The target is a Nudix hydrolase domain-containing protein from Gammaproteobacteria.

Target sequence: MRTRRSARLLILNASHNLLLFRFVHTQDALAGHAYWATPGGGVEEGESFEQAALRELYEETGIRRNDPGPSRRERCFVMTLPSGERVQAHERFFIINVSGDEIDTLGWSENEKSVIASYYWWSISALNATTETVYPDNLVEMLTSMDSDSSGK

Starting minibinder: SKREEILAEFESNMETVARQVKEQGLKDLLPEILRDFYAYFSERMKDAGVPKEEFNALILEWYDKIQ

Backbone model:
């Protein structure tokens, strides 16, 4: 069974606000639908998850890092493609801490520009309060569980 | 007919994916999944005589059914 791998980014600024991209469909079957989702993308042939995380970070925000740290969460599941082919999907989530709010969108592809309308830095309280669609739907749980200071420092 | 064949293939494959989404709690992937279905079937629907508006309506009906 073929594997499809993805790296997702939980990008947090100094205020601990999470970067999300807003997707707005205007010219397809989902026209008028909008949602917020984490940055990230597919792992390319010959790439590790970590390499993909750093590449997507740079492409989507302009931020360069040498090490994304360990993945903090993952999902593995079987899904069926439109062709009827079954694939194993494997997603890994990385926390990326940044010092500022500036992002550079020059690296967005033409397809990304056509559906990504904006970005915003979300606080945990805003995520809890919003009625907007946010993906994945367990972001607050992920952030609070990953924010553990188990070392006592 | 080619129209009947492509519509049956779309329905069968979408039913399979819809069940997986429901059983595995994968609704967060639904926009991406439906975009992939649109891309895979779009030219074949056109070639089989299914109007774009009809195909868009099928995609939207499945979105509403699954979410």
């Amino acid at each position: 069974m073929r594997t499809r791998r993805s790296a997702r980014l939980l990008i947090l600024n100094a205020s601990h606000n999470l970067l999300l991209f807003r997707f707005v469909h205007t010219q397809d079957a989902l026209a008028g639908h909008a949602y917020w989702a984490t940055p990230g993308g597919g792992v390319e042939e010959g790439e590790s998850f970590e390499q993909a995380a750093l590449r997507e970070l740079y492409e989507e925000t302009g931020i360069r890092r040498n090490d994304p740290g360990p993945s903090r969460r993952e999902r593995c599941f079987v899904m069926t493609l439109p062709s009827g082919e079954r694939v194993q999907a494997h997603e890994r989530f990385f926390i990326i801490n940044v010092s500022g709010d500036e992002i550079d969108t020059l690296g967005w592809s033409e397809n990304e520009k056509s559906v990504i309308a904006s970005y915003y830095w979300w606080s945990i309280s805003a995520l809890n309060a919003t009625t907007e669609t946010v993906y994945p739907d367990n972001l607050v749980e992920m952030l609070t569980s990953m924010d553990s200071d188990s070392s006592g420092k | 007919s080619k129209r009947e064949e492509i519509l049956a293939e779309f329905e069968s494959n979408m039913e399979t994916v819809a069940r997986q989404v429901k059983e595995q709690g994968l609704k967060d992937l639904l926009p991406e999944i439906l975009r992939d279905f649109y891309a895979y079937f779009s030219e074949r629907m056109k070639d089989a005589g299914v109007p774009k508006e009809e195909f868009n309506a099928l995609i939207l009906e499945w979105y509403d059914k699954i979410q």

Every structure and every effect on binding described here is predicted by computation, not measured.

## Variant 1: T16D

The swap T16D, in the binder's first helix, comes out far behind the starting design in the prediction. Thr16 rests against the target's Thr80, whereas the aspartate variant has no reliable binding pose. Losing a methyl group and bringing a charge to this contact may both be costly.

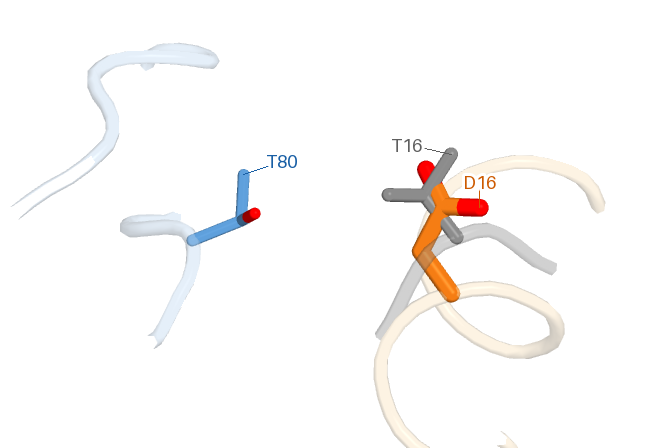
T16D beside target Thr80, with the old side chain in gray, the new one in orange and the target in blue. The close-ups each come from a single predicted structure, whose polar contacts are dashed; the text counts only contacts that most of the models share.

## Variant 2: L60I

In the third helix, L60I leaves the modelled interface about as good as before. Leu60 only grazes the target's Ala29 and His33, while isoleucine settles against His33. This small rearrangement of nonpolar surface brings no evident advantage, and leucine stays.

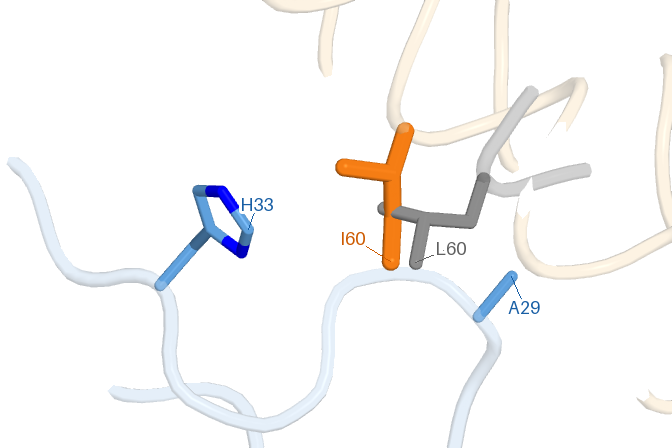
L60I with target Ala29 and His33.

## Variant 3: N56V

N56V, also in the third helix, underperforms the starting design in silico. Both side chains lie against the target's Ala29, and binder Leu34 gains a contact with target Leu30. These contacts do not explain the decline.

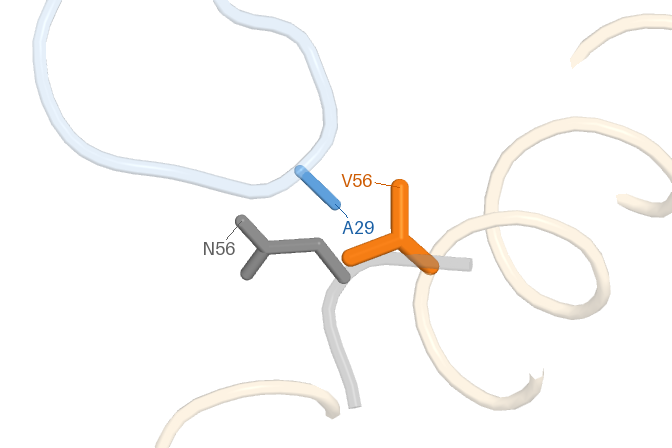
N56V next to target Ala29.

## Variant 4: P31V

With P31V in the second helix, the prediction is essentially level with the starting design. Pro31 touches the target's Tyr35 and Tyr135. Valine keeps Tyr35 and trades Tyr135 for target His25 and Leu30, and binder Leu34 and Ile59 also reach Leu30. The gains and the loss may balance, and the swap is not kept.

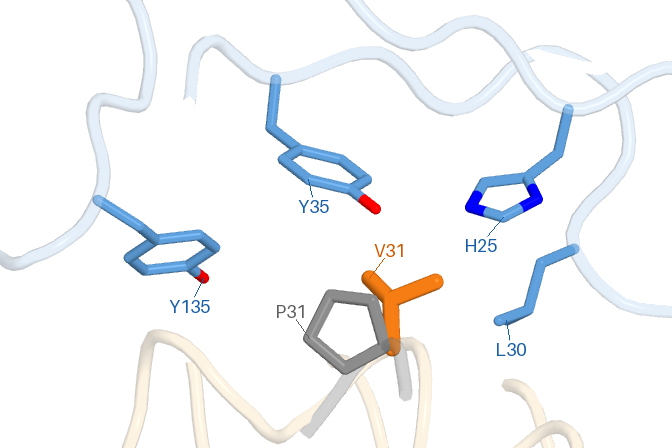
P31V among target His25, Leu30, Tyr35 and Tyr135.

## Variant 5: Y63S

The third-helix swap Y63S roughly matches the starting design in silico. Tyrosine's ring lies against the target's Leu30 and His33, while the short serine makes no lasting contact. Binder Ile59 now meets Leu30, which may compensate. Tyr63 is retained.

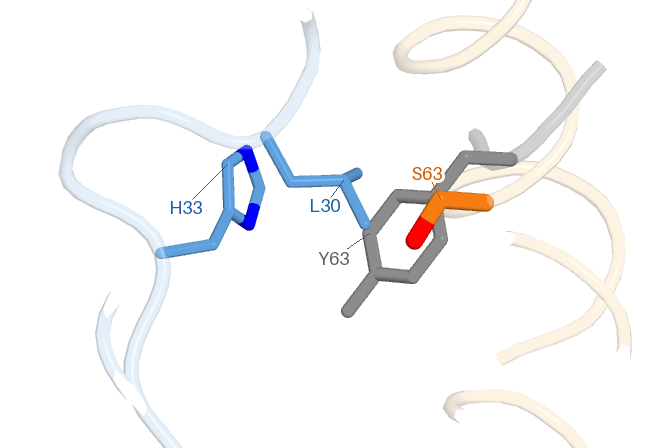
Y63S with target Leu30 and His33.

## Variant 6: L29V

The modelled interface deteriorates when L29V shortens a side chain in the second helix. Leu29 sits against the target's Phe77, but valine merely brushes target Arg8 and Glu91. It is probably too short to maintain the hydrophobic contact with the ring.

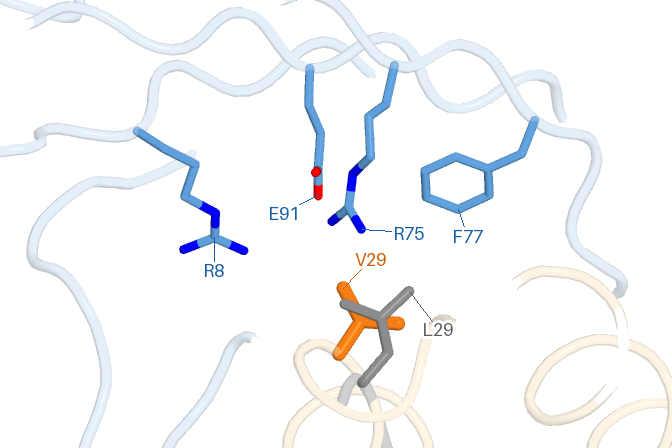
L29V amid target Arg8, Arg75, Phe77 and Glu91.

## Variant 7: F41M

F41M, in the second helix, falls far behind the starting design in the prediction. Phe41 contacts the target's Pro82, and with methionine the binder cannot be placed with confidence. Aromatic rings pair well with proline, and a flexible chain may be a poor substitute for that flat face.

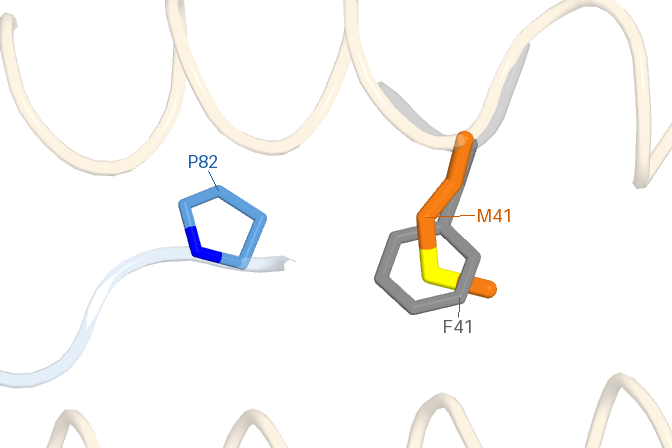
F41M near target Pro82, with the variant laid onto the earlier design's pose.

## Variant 8: D36V

The second-helix swap D36V underperforms severely in silico. Asp36 lies against the target's Pro82, while the valine variant finds no dependable pose. Valine branches close to the backbone, so it may strain the helix or crowd its surroundings. The starting design remains the best design so far.

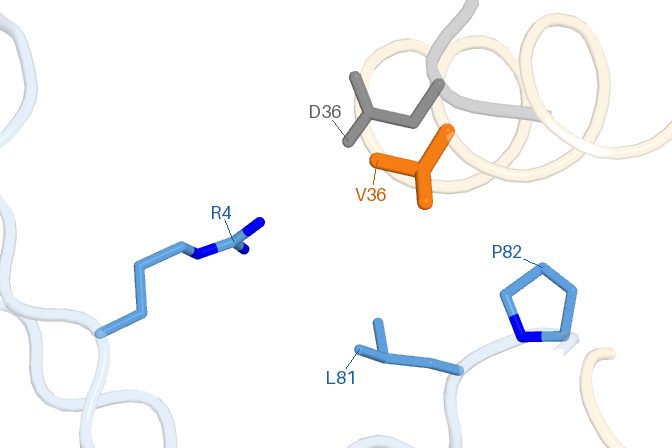
D36V with target Arg4, Leu81 and Pro82.

## Variant 9: P31L

P31L, in the second helix, comes out ahead in the prediction and gives the best design so far. Where proline touches the target's Tyr35 and Tyr135, leucine spreads across the strand residues His25, His33, Ala34 and Tyr35, and its backbone hydrogen-bonds to His25. Binder Asp28 also gains a hydrogen bond to the backbone of target Asp137, although this brings like charges close.

Valine at position 31 makes little difference, so removing proline seems insufficient in itself. Leucine's longer reach and the accompanying hydrogen bonds are the likelier explanation. Leu31 is carried forward.

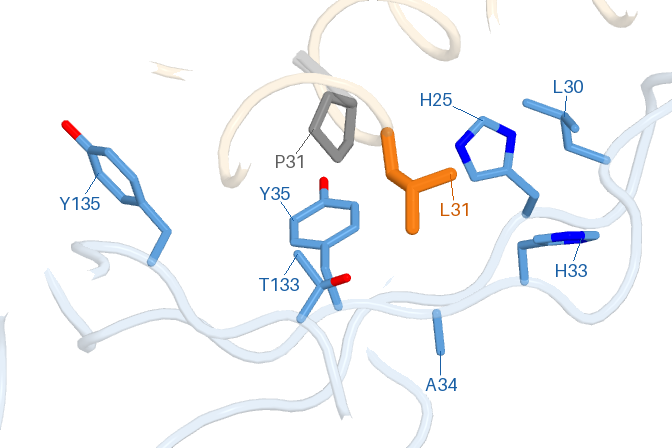
P31L among target residues including His25, His33, Ala34, Tyr35 and Tyr135.

## Variant 10: F37E

Adding F37E to the second helix makes the modelled interface deteriorate sharply. Glutamate still touches the target's Pro82, as phenylalanine does, but puts a charge against a nonpolar ring. Binder Val17 loses its contact with target Thr80, and binder Gln20 and Asp28 lose their hydrogen bonds to the backbones of target Thr80 and Asp137, respectively. Despite some new contacts, the mismatch appears to unsettle distant parts of the interface.

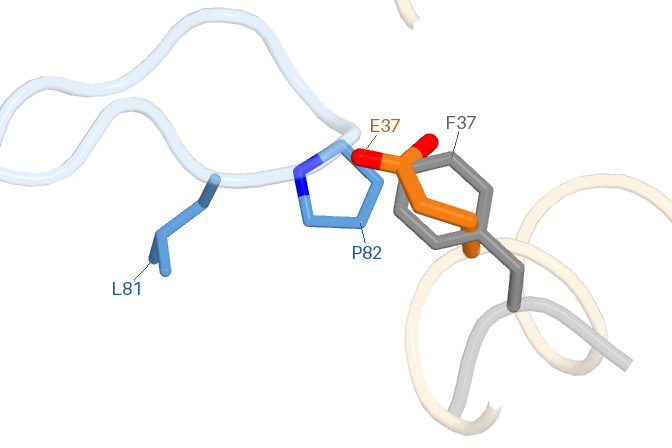
F37E beside target Leu81 and Pro82.

## Variant 11: Y63L

In the third helix, Y63L underperforms the best design so far in silico. Tyrosine contacts the target's Leu30 and His33, whereas leucine only skims Leu30. Farther away, binder Gln20 and Gln24 lose hydrogen bonds to target Thr80 and Val78, respectively. Since serine is tolerated at position 63, albeit in the starting design, these remote losses may matter more than the missing ring.

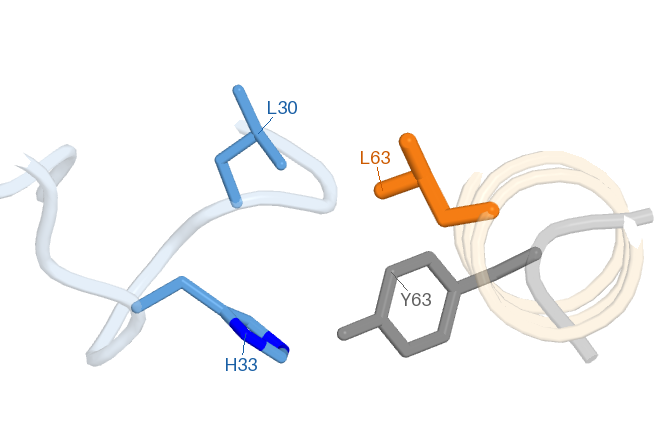
Y63L with target Leu30 and His33.

## Variant 12: N13Y

The prediction puts N13Y, in the first helix, far behind the best design so far. Asn13 hydrogen-bonds to the backbone of the target's Pro82, and with tyrosine no trustworthy pose emerges. The bulky ring probably cannot reproduce the short amide's bonding geometry.

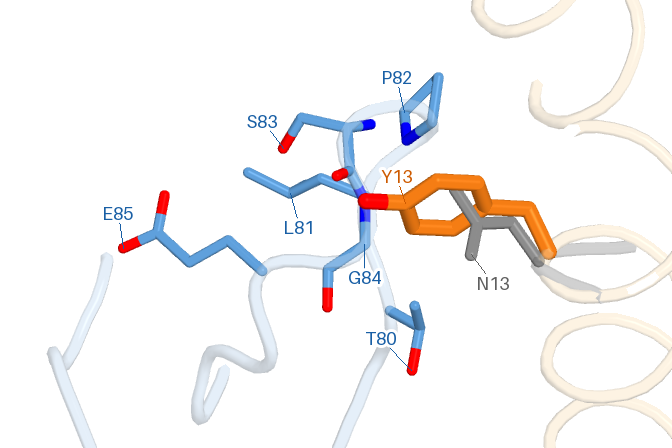
N13Y near target Thr80 through Glu85, with the variant laid onto the earlier design's pose.

## Variant 13: V17L

V17L, also in the first helix, underperforms by a wide margin in silico. Val17 fits against the target's Thr80, but the leucine variant's placement is uncertain. Both residues are hydrophobic, which points to size or shape as the constraint.

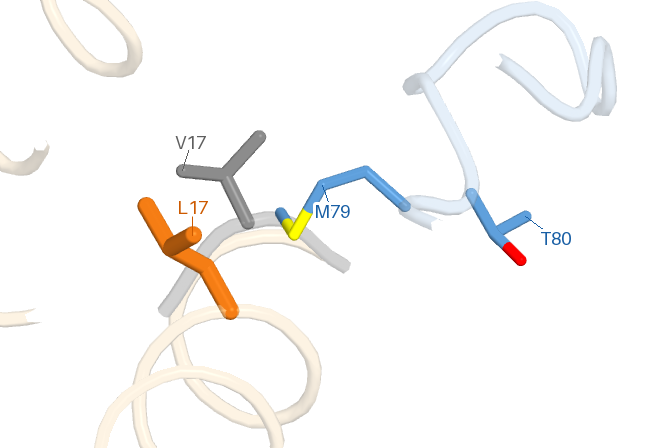
V17L beside target Met79 and Thr80.

## Variant 14: L29F

With L29F in the second helix, the modelled interface deteriorates greatly. In the best design so far, Leu29 touches the target's Phe77 and Tyr135, while phenylalanine yields no convincing pose. Taken with L29V, this suggests a space that valine underfills and a rigid ring overfills.

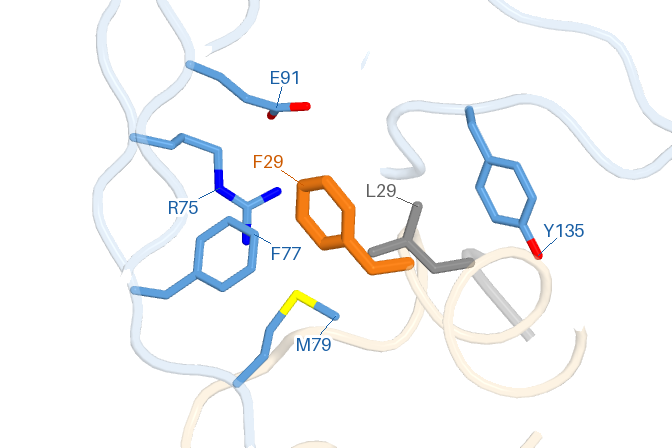
L29F among target Arg75, Phe77, Met79, Glu91 and Tyr135.

## Variant 15: D36S

The second-helix swap D36S strongly outperforms the best design so far in silico and is carried forward alongside P31L. In this background, aspartate and serine alike make only glancing contact with the target's Pro82. The differences lie elsewhere: binder Gln24 closes against target Phe77 and Val78, and binder Phe37 reaches target Leu81. Meanwhile, binder Leu31 loses target Ala34, and binder Arg35 loses target Val115.

A small, uncharged polar residue may let its neighbors seat more closely. Removing the charge cannot be the whole explanation, because valine also removes it and fares very poorly in the starting design.

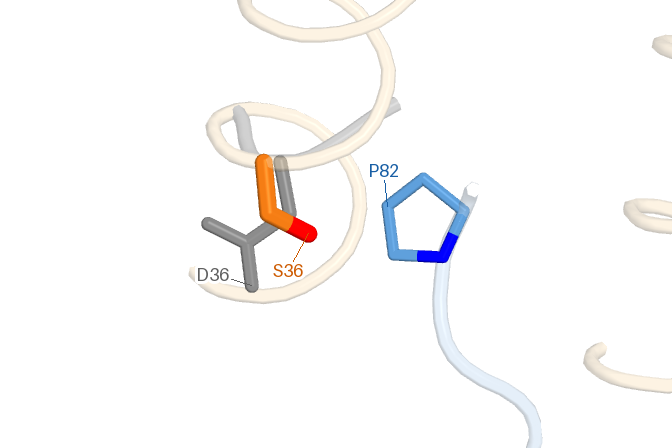
D36S next to target Pro82.

## Variant 16: V17Q

V17Q, in the first helix, comes out far behind the updated design in the prediction. Valine here nestles against the target's Met79 and Thr80. Glutamine instead hydrogen-bonds to the Thr80 backbone and touches target Pro82, and the binder shifts. Its Thr16 loses contact with Thr80, its Gln20 loses a hydrogen bond to that residue, and its Gln24 leaves target Phe77. As with leucine, a longer side chain seems not to fit the original arrangement.

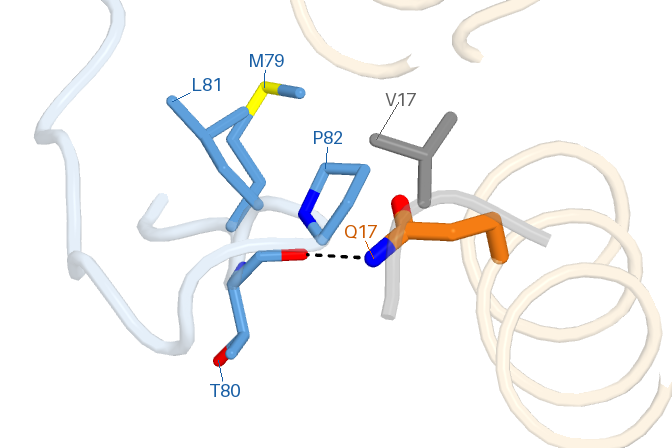
V17Q with target Met79, Thr80, Leu81 and Pro82.

## Variant 17: D28Y

D28Y, in the second helix, heavily underperforms the best design so far in silico. Asp28 forms a salt bridge with the target's Arg75 and a hydrogen bond to the backbone of target Asp137. Tyrosine gives up both, instead hydrogen-bonding to target Arg75 and Glu91 and lying against Tyr135 and Pro136. Binder Gln24 also loses its packing against target Phe77 and Val78, and binder Leu29 parts from Tyr135. The new contacts apparently cannot repay the lost charge pair and the disturbed neighbors.

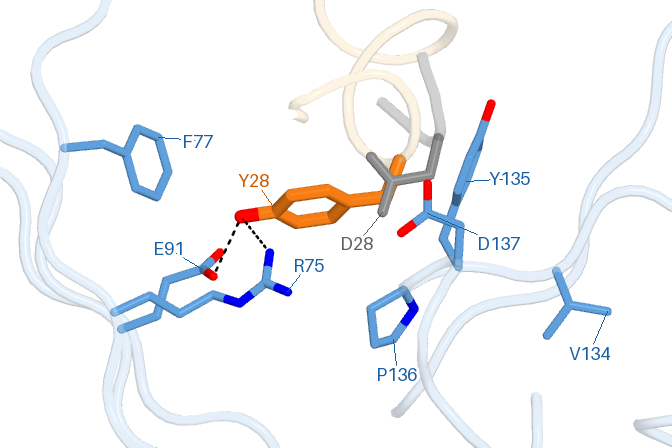
D28Y among target residues including Arg75, Glu91, Tyr135, Pro136 and Asp137.

## The final design

The best design overall carries P31L and D36S. It comes out far ahead of the starting design in the prediction, and its interface is modelled with confidence.

Final sequence: SKREEILAEFESNMETVARQVKEQGLKDLLLEILRSFYAYFSERMKDAGVPKEEFNALILEWYDKIQ

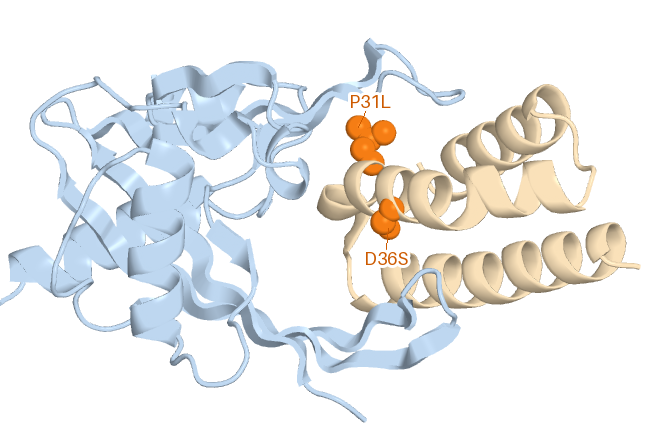
The final complex, with the target in pale blue, the binder in pale orange and the side chains introduced by P31L and D36S as orange spheres.

## What the target wants from a binder

Along the target's stretch from Phe77 to Ser83, the predictions favor a close fit of shape and polarity. The binder's first helix supplies the amides Asn13, Gln20 and Gln24 for hydrogen bonds to the target backbone, with compact Thr16 and Val17 against target Thr80. The second helix presents the aromatic rings of Phe37, Tyr40 and Phe41 to target Pro82, the mid-sized Leu29 to target Phe77, and the acidic Asp28 to target Arg75.

The predictions also favor leucine at binder position 31, reaching target His25, His33 and Tyr35, and a small polar serine at position 36. The third helix, which covers target Ala29 and Leu30, is more forgiving, although none of the swaps tried there improves the modelled interface, and N56V and Y63L set it back.

The changes to avoid, as predicted, are a negative charge at binder position 16 or 37, a longer side chain at 17, a bulky ring at 13, 28 or 29, valine at 29 or 36, and methionine in place of the ring at 41.